Researcher: The binder covers a surface of helices, loops and strands on a glutathione-specific gamma-glutamylcyclotransferase from Obtectomera.

The target sequence is MWVFGYGSLVWKVDFEYEYKLVGNIKGYLRRFYQHSIDHRGIPEKPGRVVTLVPSEDPNSTVWGIAYKIRAQDIDSVTKHLDFREKNGYSKKTVTFHPKDKNVEPFLLTLYVATKENESYAGAASIDAIAKQVINCIGPSGSNKEYVYNLANAMREIAPNVEDEHLFSLEAALRKLDTDFKSI

The starting design, a three-helix minibinder, is MTEEEIELFEIFERLYKLFPNALSGRARERIEREYERTKAAFERGDLDVEKVYKAMDYMIKGVILE

Predicted starting complex, target first:
């Protein structure tokens, strides 16, 4: 079983796994269209984290990391992820394209937040998202830390890949951070 | 307790043990408290199914989904 990381799993993995592969999936876009009310924010001041949205361009890519779950852990992880499908996540099958050309593409399962998800935020401008994120903090840490770590990790695993949404948000946040501290 | 409730606790315990260091700070403290509370309830035969699902969801959301 493979899990595709496109958010915090790109830079933070603290569980044992058999293998990891850098690569991409097609037909999706990475967007900060999900609220975080219990990790990167709180219910009174929600944060924003990534989800995958369908792209009109079937060649659009999302780069990330696929992790092969240990055989003994598959049952527990799968049962809870399948529970999430009934509660605001959709189960999708996609082709994963490894960066390493010696590894053949393969099918993996994604779990993607739906509009019915209790934490669905939807689209907003980069400036609106940055203003929501800049001073938002949750039990897992600050929302801007999440964005900065994801952006840094993406430059490391896919240095020549554009993600205009992510890097525009990073730039907007770094400007707010500098302006706030400079005043 | 039903077989379903016993199985649910066993899944929760396996996930908790899989992710002990995957959460940090206050998030880790929260799930540790929920685990101890849930384990005590399980040993009494008084499992709160809804709380177990919420605790598992919190872990999976923080580690895998977000």
């Amino acid at each position: 079983m493979w899990v595709f990381g496109y958010g915090s799993l790109v830079w933070k993995v603290d569980f044992e796994y058999e293998y990891k592969l850098v690569g991409n999936i097609k037909g999706y876009l990475r967007r900060f269209y999900q609220h975080s009310i219990d990790h990167r924010g709180i219910p009174e001041k929600p944060g924003r984290v990534v989800t995958l949205v369908p792209s009109e361009d079937p060649n659009s890519t999302v780069w990330g990391i696929a992790y092969k779950i240990r055989a003994q852990d598959i049952d527990s992880v799968t049962k809870h992820l399948d529970f999430r499908e009934k509660n605001g996540y959709s189960k999708k099958t996609v082709t994963f394209h490894p960066k390493d050309k010696n590894v053949e593409p393969f099918l993996l399962t994604l779990y993607v937040a739906t509009k019915e998800n209790e934490s669905y935020a939807g689209a907003a401008s980069i400036d609106a998202i940055a203003k929501q994120v800049i001073n938002c903090i949750g039990p897992s840490g600050s929302n801007k830390e999440y964005v900065y770590n994801l952006a840094n990790a993406m430059r490391e695993i896919a240095p020549n890949v554009e993600d205009e949404h992510l890097f525009s948000l990073e730039a907007a946040l770094r400007k707010l951070d500098t302006d706030f501290k400079s005043i | 307790m039903t077989e379903e409730e016993i199985e649910l606790f066993e899944i929760f315990e396996r996930l908790y043990k899989l992710f002990p260091n995957a959460l940090s700070g206050r998030a880790r403290e929260r799930i540790e408290r929920e685990y101890e509370r849930t384990k005590a309830a399980f040993e009494r035969g008084d499992l709160d199914v809804e709380k177990v699902y919420k605790a598992m969801d919190y872990m999976i959301k923080g580690v895998i989904l977000e």

Modeller: All structures here are predicted, and the binding verdicts are computed from their interfaces, not measured. Each variant is compared with the incumbent, the best design so far.

Researcher: Does R30V with D57E and V63F gain or lose affinity?

Modeller: It loses predicted affinity. In the binder's third helix, D57 forms a salt bridge with target R84 and V63 rests on target F15, while second-helix R30 only grazes the target. The larger replacements may fit poorly, but the variant has no reliable pose to confirm that.

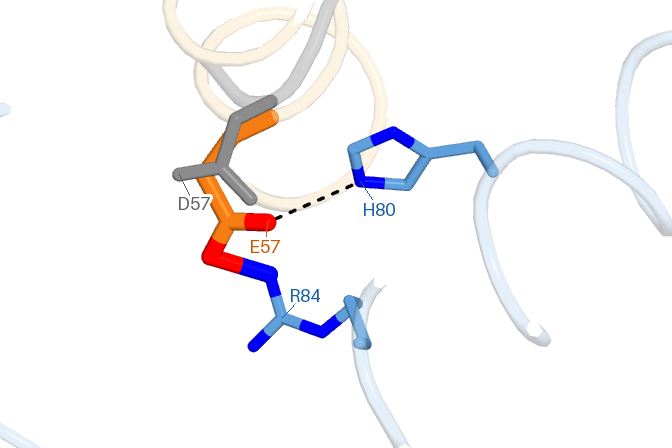
D57E beside target H80 and R84, with the old side chain gray, the new one orange and target residues blue. The close-ups each come from a single predicted structure, whose polar contacts are dashed; the text goes by what most predictions agree on, which may be fewer bonds.

Researcher: What would you expect from E7N, L15V and R30M?

Modeller: Expect roughly unchanged binding, so the incumbent stays. In the first helix, N7 gives up the salt bridge to target K79, and the shorter V15 reaches target S76 but no longer V77. M30 settles against target P139, perhaps compensating.

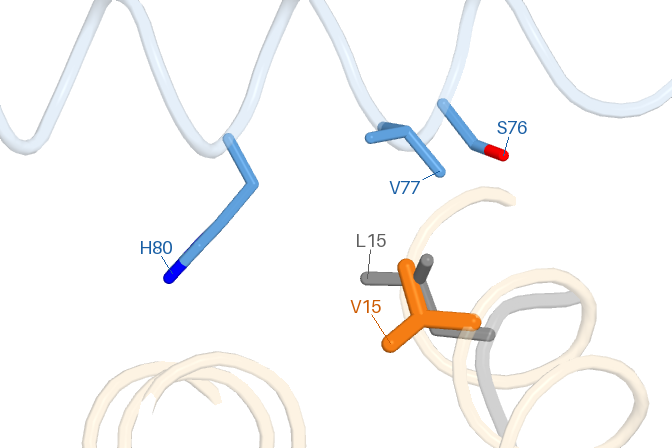
L15V with target S76, V77 and H80.

Researcher: Could you estimate whether I11T, Y53Q and L65F strengthen, weaken or preserve binding?

Modeller: They strengthen it, by this estimate, and all carry forward. Near the binder's C-terminus, L65 touches target L81 and Y89; F65 also reaches R84 and Y111. The ring plausibly fills this partly aromatic pocket better, though its effect isn't isolated. T11 keeps target S76 but leaves K79, and Q53 still lies against target F83.

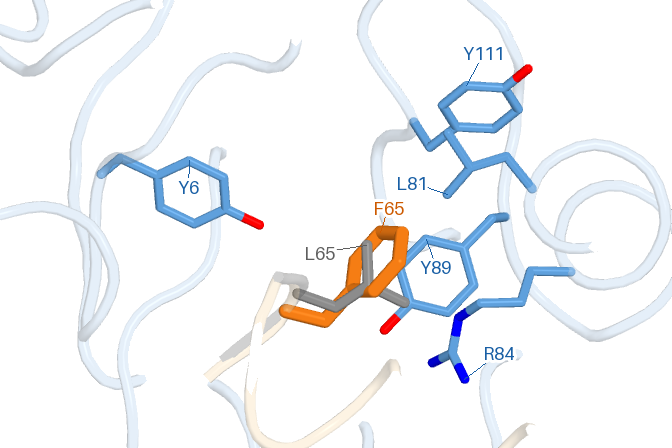
L65F among target L81, R84, Y89 and Y111.

Researcher: Tell me whether T11I with R26L gains or loses affinity.

Modeller: Neither; predicted affinity holds, and the incumbent remains. I11 trades target S76 for K79. In the second helix, L26 keeps arginine's packing and backbone hydrogen bond with target P139, neither of which needs a charge.

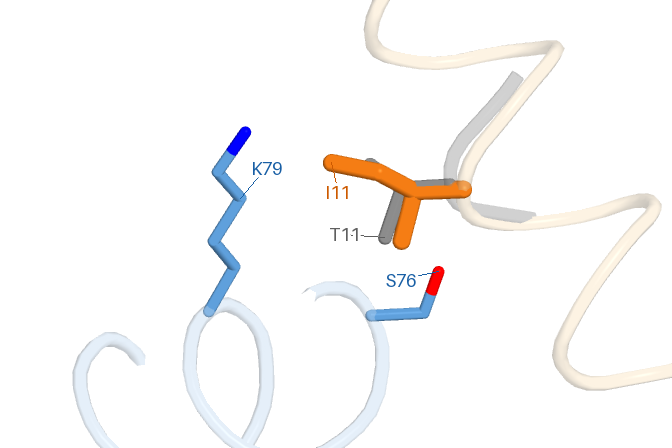
T11I beside target S76 and K79.

Researcher: What should I expect with A22H, G25L and R26V?

Modeller: Weaker binding, likely. In the binder's first loop, H22 hydrogen-bonds to the backbone of target D14, which alanine only brushes, and L25 finds no lasting partner. But binder positions 26 and 27 lose their backbone bonds to target P139. Replacing a flexible glycine or adding a branched valine may distort this turn.

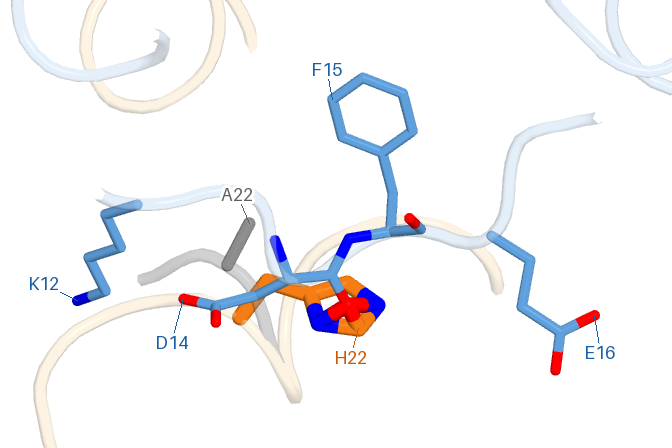
A22H near target K12, D14, F15 and E16.

Researcher: What is your estimate for L18R, L47I and M59L?

Modeller: They weaken binding greatly, by this estimate, leaving no dependable pose. First-helix L18 lies against target F15 and D73, and a charged arginine may suit the aromatic neighbor poorly. Binder L47 and M59 have no steady target contact, but changing them could disturb the fold.

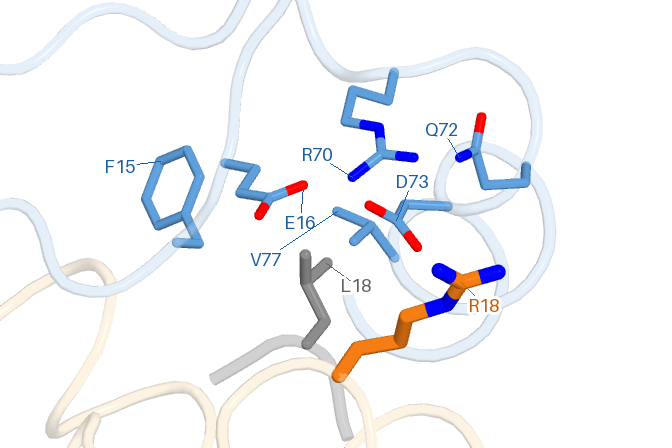
L18R near target F15, R70, D73 and V77.

Researcher: Does L18W with D57L gain or lose affinity?

Modeller: It loses affinity in the prediction. W18 adds packing on target I69 and V77 and hydrogen bonds to E16 and D73, but binder L15 loses target S76 and V77, as if crowded out. L57 touches target R84 yet cannot form the salt bridge. Extra contacts at one position can come with losses at another.

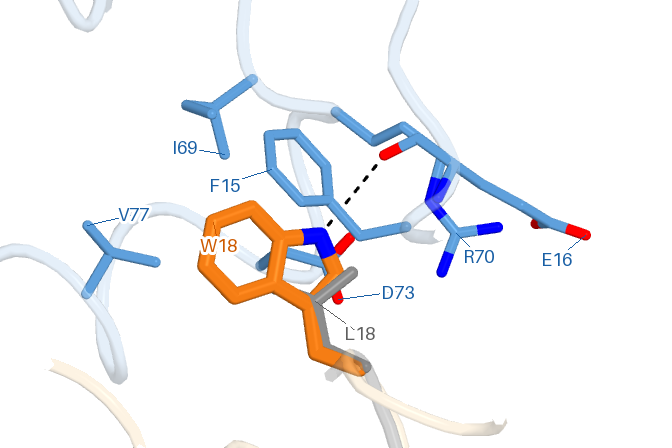
L18W among target F15, E16, I69, D73 and V77.

Researcher: What would you expect if F19Y and K61G were applied?

Modeller: Expect much weaker binding, with no trustworthy pose. Binder loop residue F19 sits against target F15, where a hydroxyl may be unwelcome. Glycine at 61 removes the salt bridge to target D38 and could loosen the third helix.

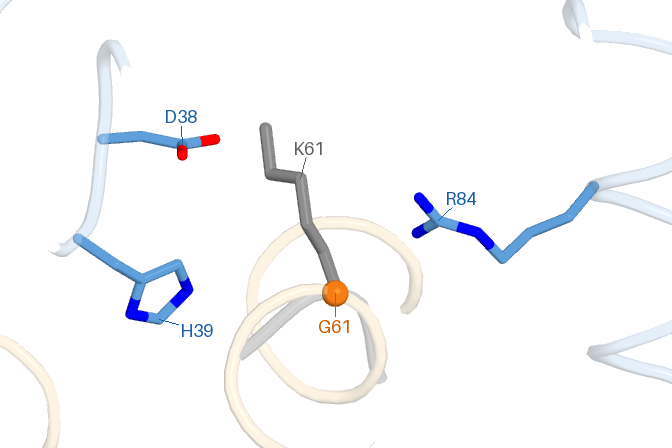
K61G beside target D38, H39 and R84.

Researcher: Could you estimate the effect of R14G, L47V and M56A?

Modeller: They strengthen binding greatly, by this estimate, giving a new incumbent. First-helix G14 largely gives up arginine's contact with target S76, while third-helix A56 nestles against target H80, which methionine only grazes. Loop residue V47 stays off the interface. Binder T11 now hydrogen-bonds to target S76 and H80 and packs against K79, so smaller side chains may let the helices seat more closely.

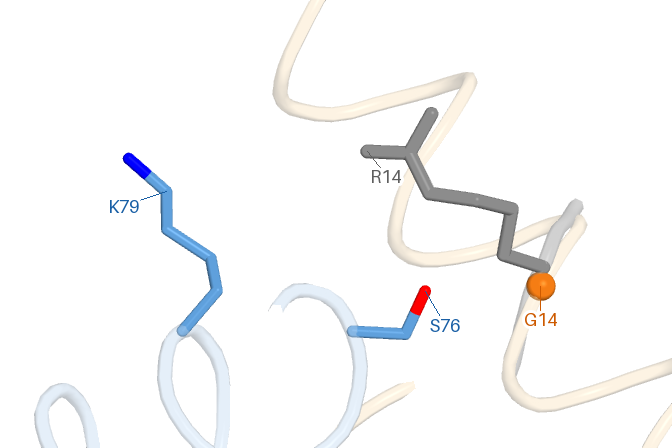
R14G beside target S76 and K79.

Researcher: Tell me whether R30Q, I60F and I64L gain or lose affinity.

Modeller: They lose a great deal of predicted affinity. In the third helix, F60 extends isoleucine's reach from target H80 and R84 to V77 and L81, and L64 shifts from target V3 to L9. Q30 meets target P139. However, binder T11 loses its hydrogen bonds, suggesting that added bulk disturbs the seating.

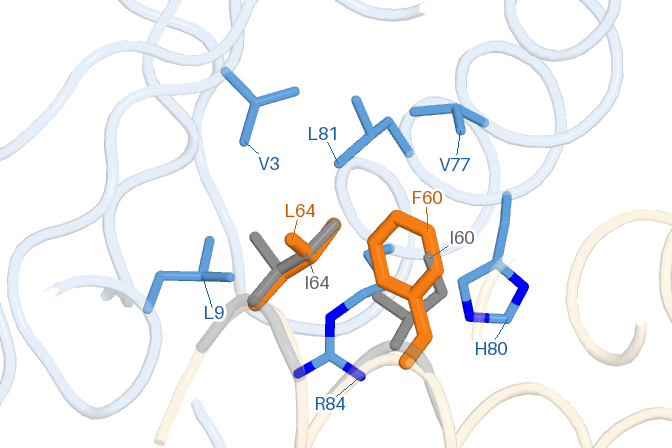
I60F and I64L among target V3, L9, V77, H80, L81 and R84.

Researcher: What would you expect from S24P with I60F?

Modeller: Weaker binding, probably. In the binder's loop, P24 leans on target S140, which serine only skims. F60 again spreads across target V77 and L81, and binder T11 again loses its hydrogen bonds. The repetition casts suspicion on F60, though it never appears alone.

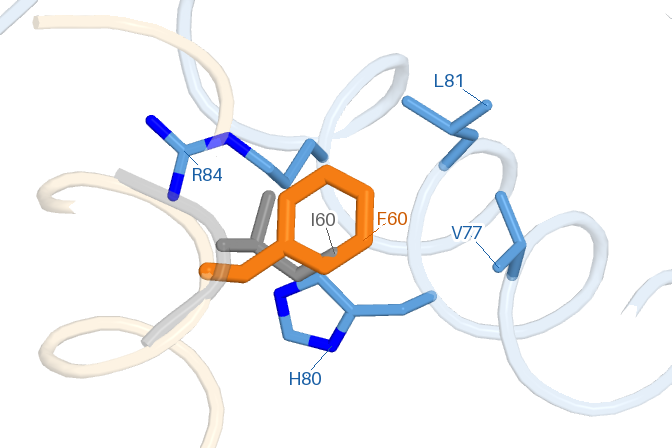
I60F against target V77, H80, L81 and R84.

Researcher: What is your estimate for K61R and E66D?

Modeller: They weaken binding sharply, by this estimate. R61 keeps the salt bridge to target D38 but loses lysine's packing and sits near the like-charged target R84. At the C-terminus, the shorter D66 retains bonds to target S8 and Y146 but no longer reaches S36 or H39. Binder T11's hydrogen bonds also disappear.

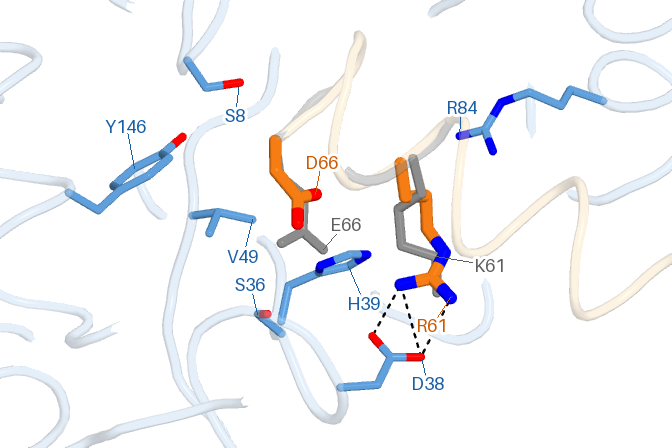
E66D and K61R with target S8, S36, D38, H39, R84 and Y146.

Researcher: Do A27L, Q53W and Y58W gain or lose affinity?

Modeller: They lose predicted affinity heavily. In the third helix, W53 adds target K79 and W58 adds a hydrogen bond to target H39. But second-helix L27 loses alanine's backbone bond and snug fit at target P139, and binder T11 comes away from target S76 and H80. The larger side chains may prop the interface open.

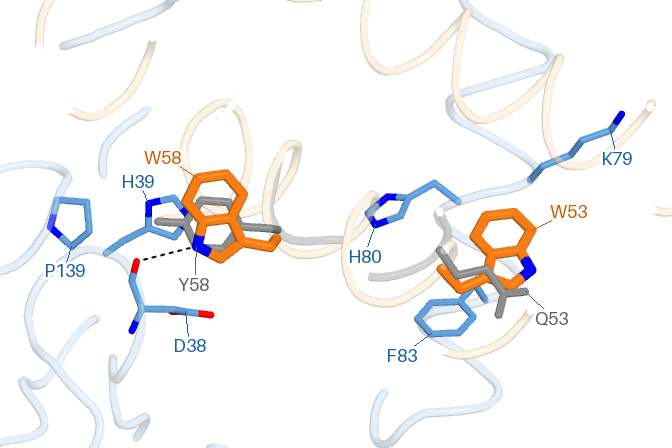
Y58W and Q53W with target D38, H39, K79, H80 and F83.

Researcher: What would you expect with E32K and K51A?

Modeller: Expect stronger binding, probably, and this variant becomes the incumbent. These positions, in the second and third helices, have no steady target contact before or after. The contacts don't explain the gain; an effect on the binder's own fold is possible.

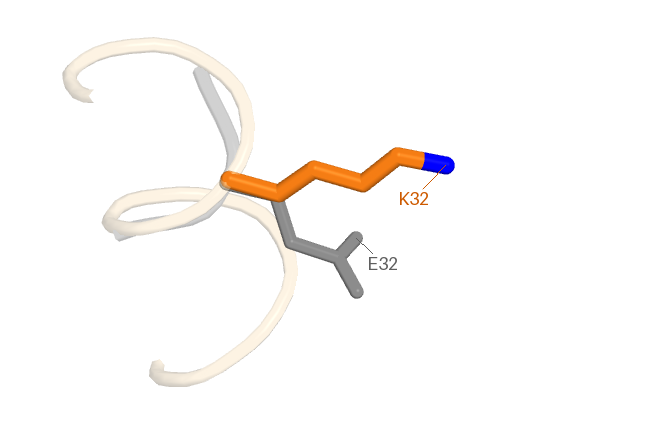
E32K, with no target residue close enough to draw.

Researcher: Could you estimate what N21T and K61R do?

Modeller: They weaken binding, by this estimate. In the binder's loop, T21 gains a hydrogen bond to the backbone of target D14, which asparagine scarcely meets. R61 keeps its salt bridge but again loses packing on target D38 and H39, suggesting that lysine fits better.

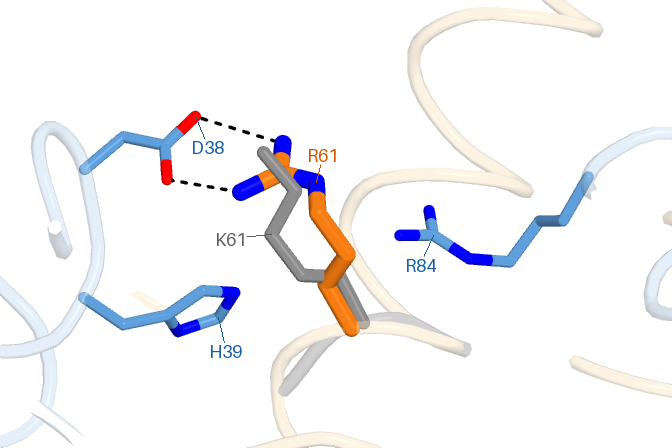
K61R among target D38, H39 and R84.

Researcher: Which design comes out best overall?

Modeller: The one combining I11T, R14G, E32K, L47V, K51A, Y53Q, M56A and L65F. It has a confidently modelled interface and is predicted to bind far better than the start.

Its sequence is MTEEEIELFETFEGLYKLFPNALSGRARERIKREYERTKAAFERGDVDVEAVQKAADYMIKGVIFE

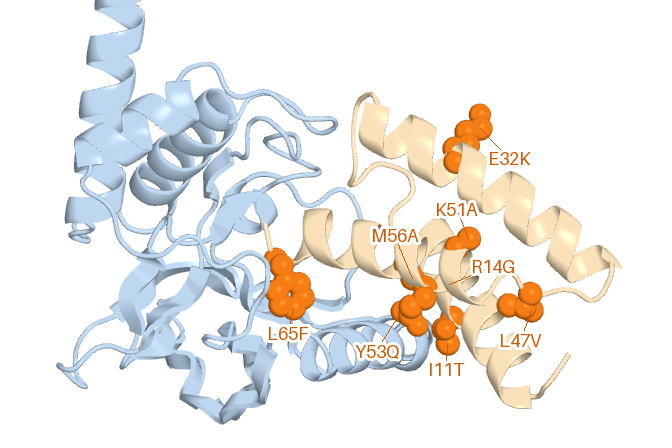
The final complex, with the target pale blue, the binder pale orange and side chains changed from the start as orange spheres.

Researcher: What does this target want from a binder?

Modeller: The predictions favor compact residues along the target helix bearing S76 and H80: binder T11 for hydrogen bonding, G14 and A56 for room, and I60 for moderate packing. They also favor a small binder A27 against target P139, nonpolar L18 and F19 against target F15, and aromatic F65 beside target Y89 and Y111.

Among the polar contacts, they favor keeping binder D57 paired with target R84, K61 with target D38, Y58 against target D38 and H39, and E66 long enough to reach target S36. They argue against extra bulk at binder positions 18, 27 and 60, arginine or glycine at 61, and disturbing the turn beside target P139. Since the swaps come in groups, each single-position preference remains an inference.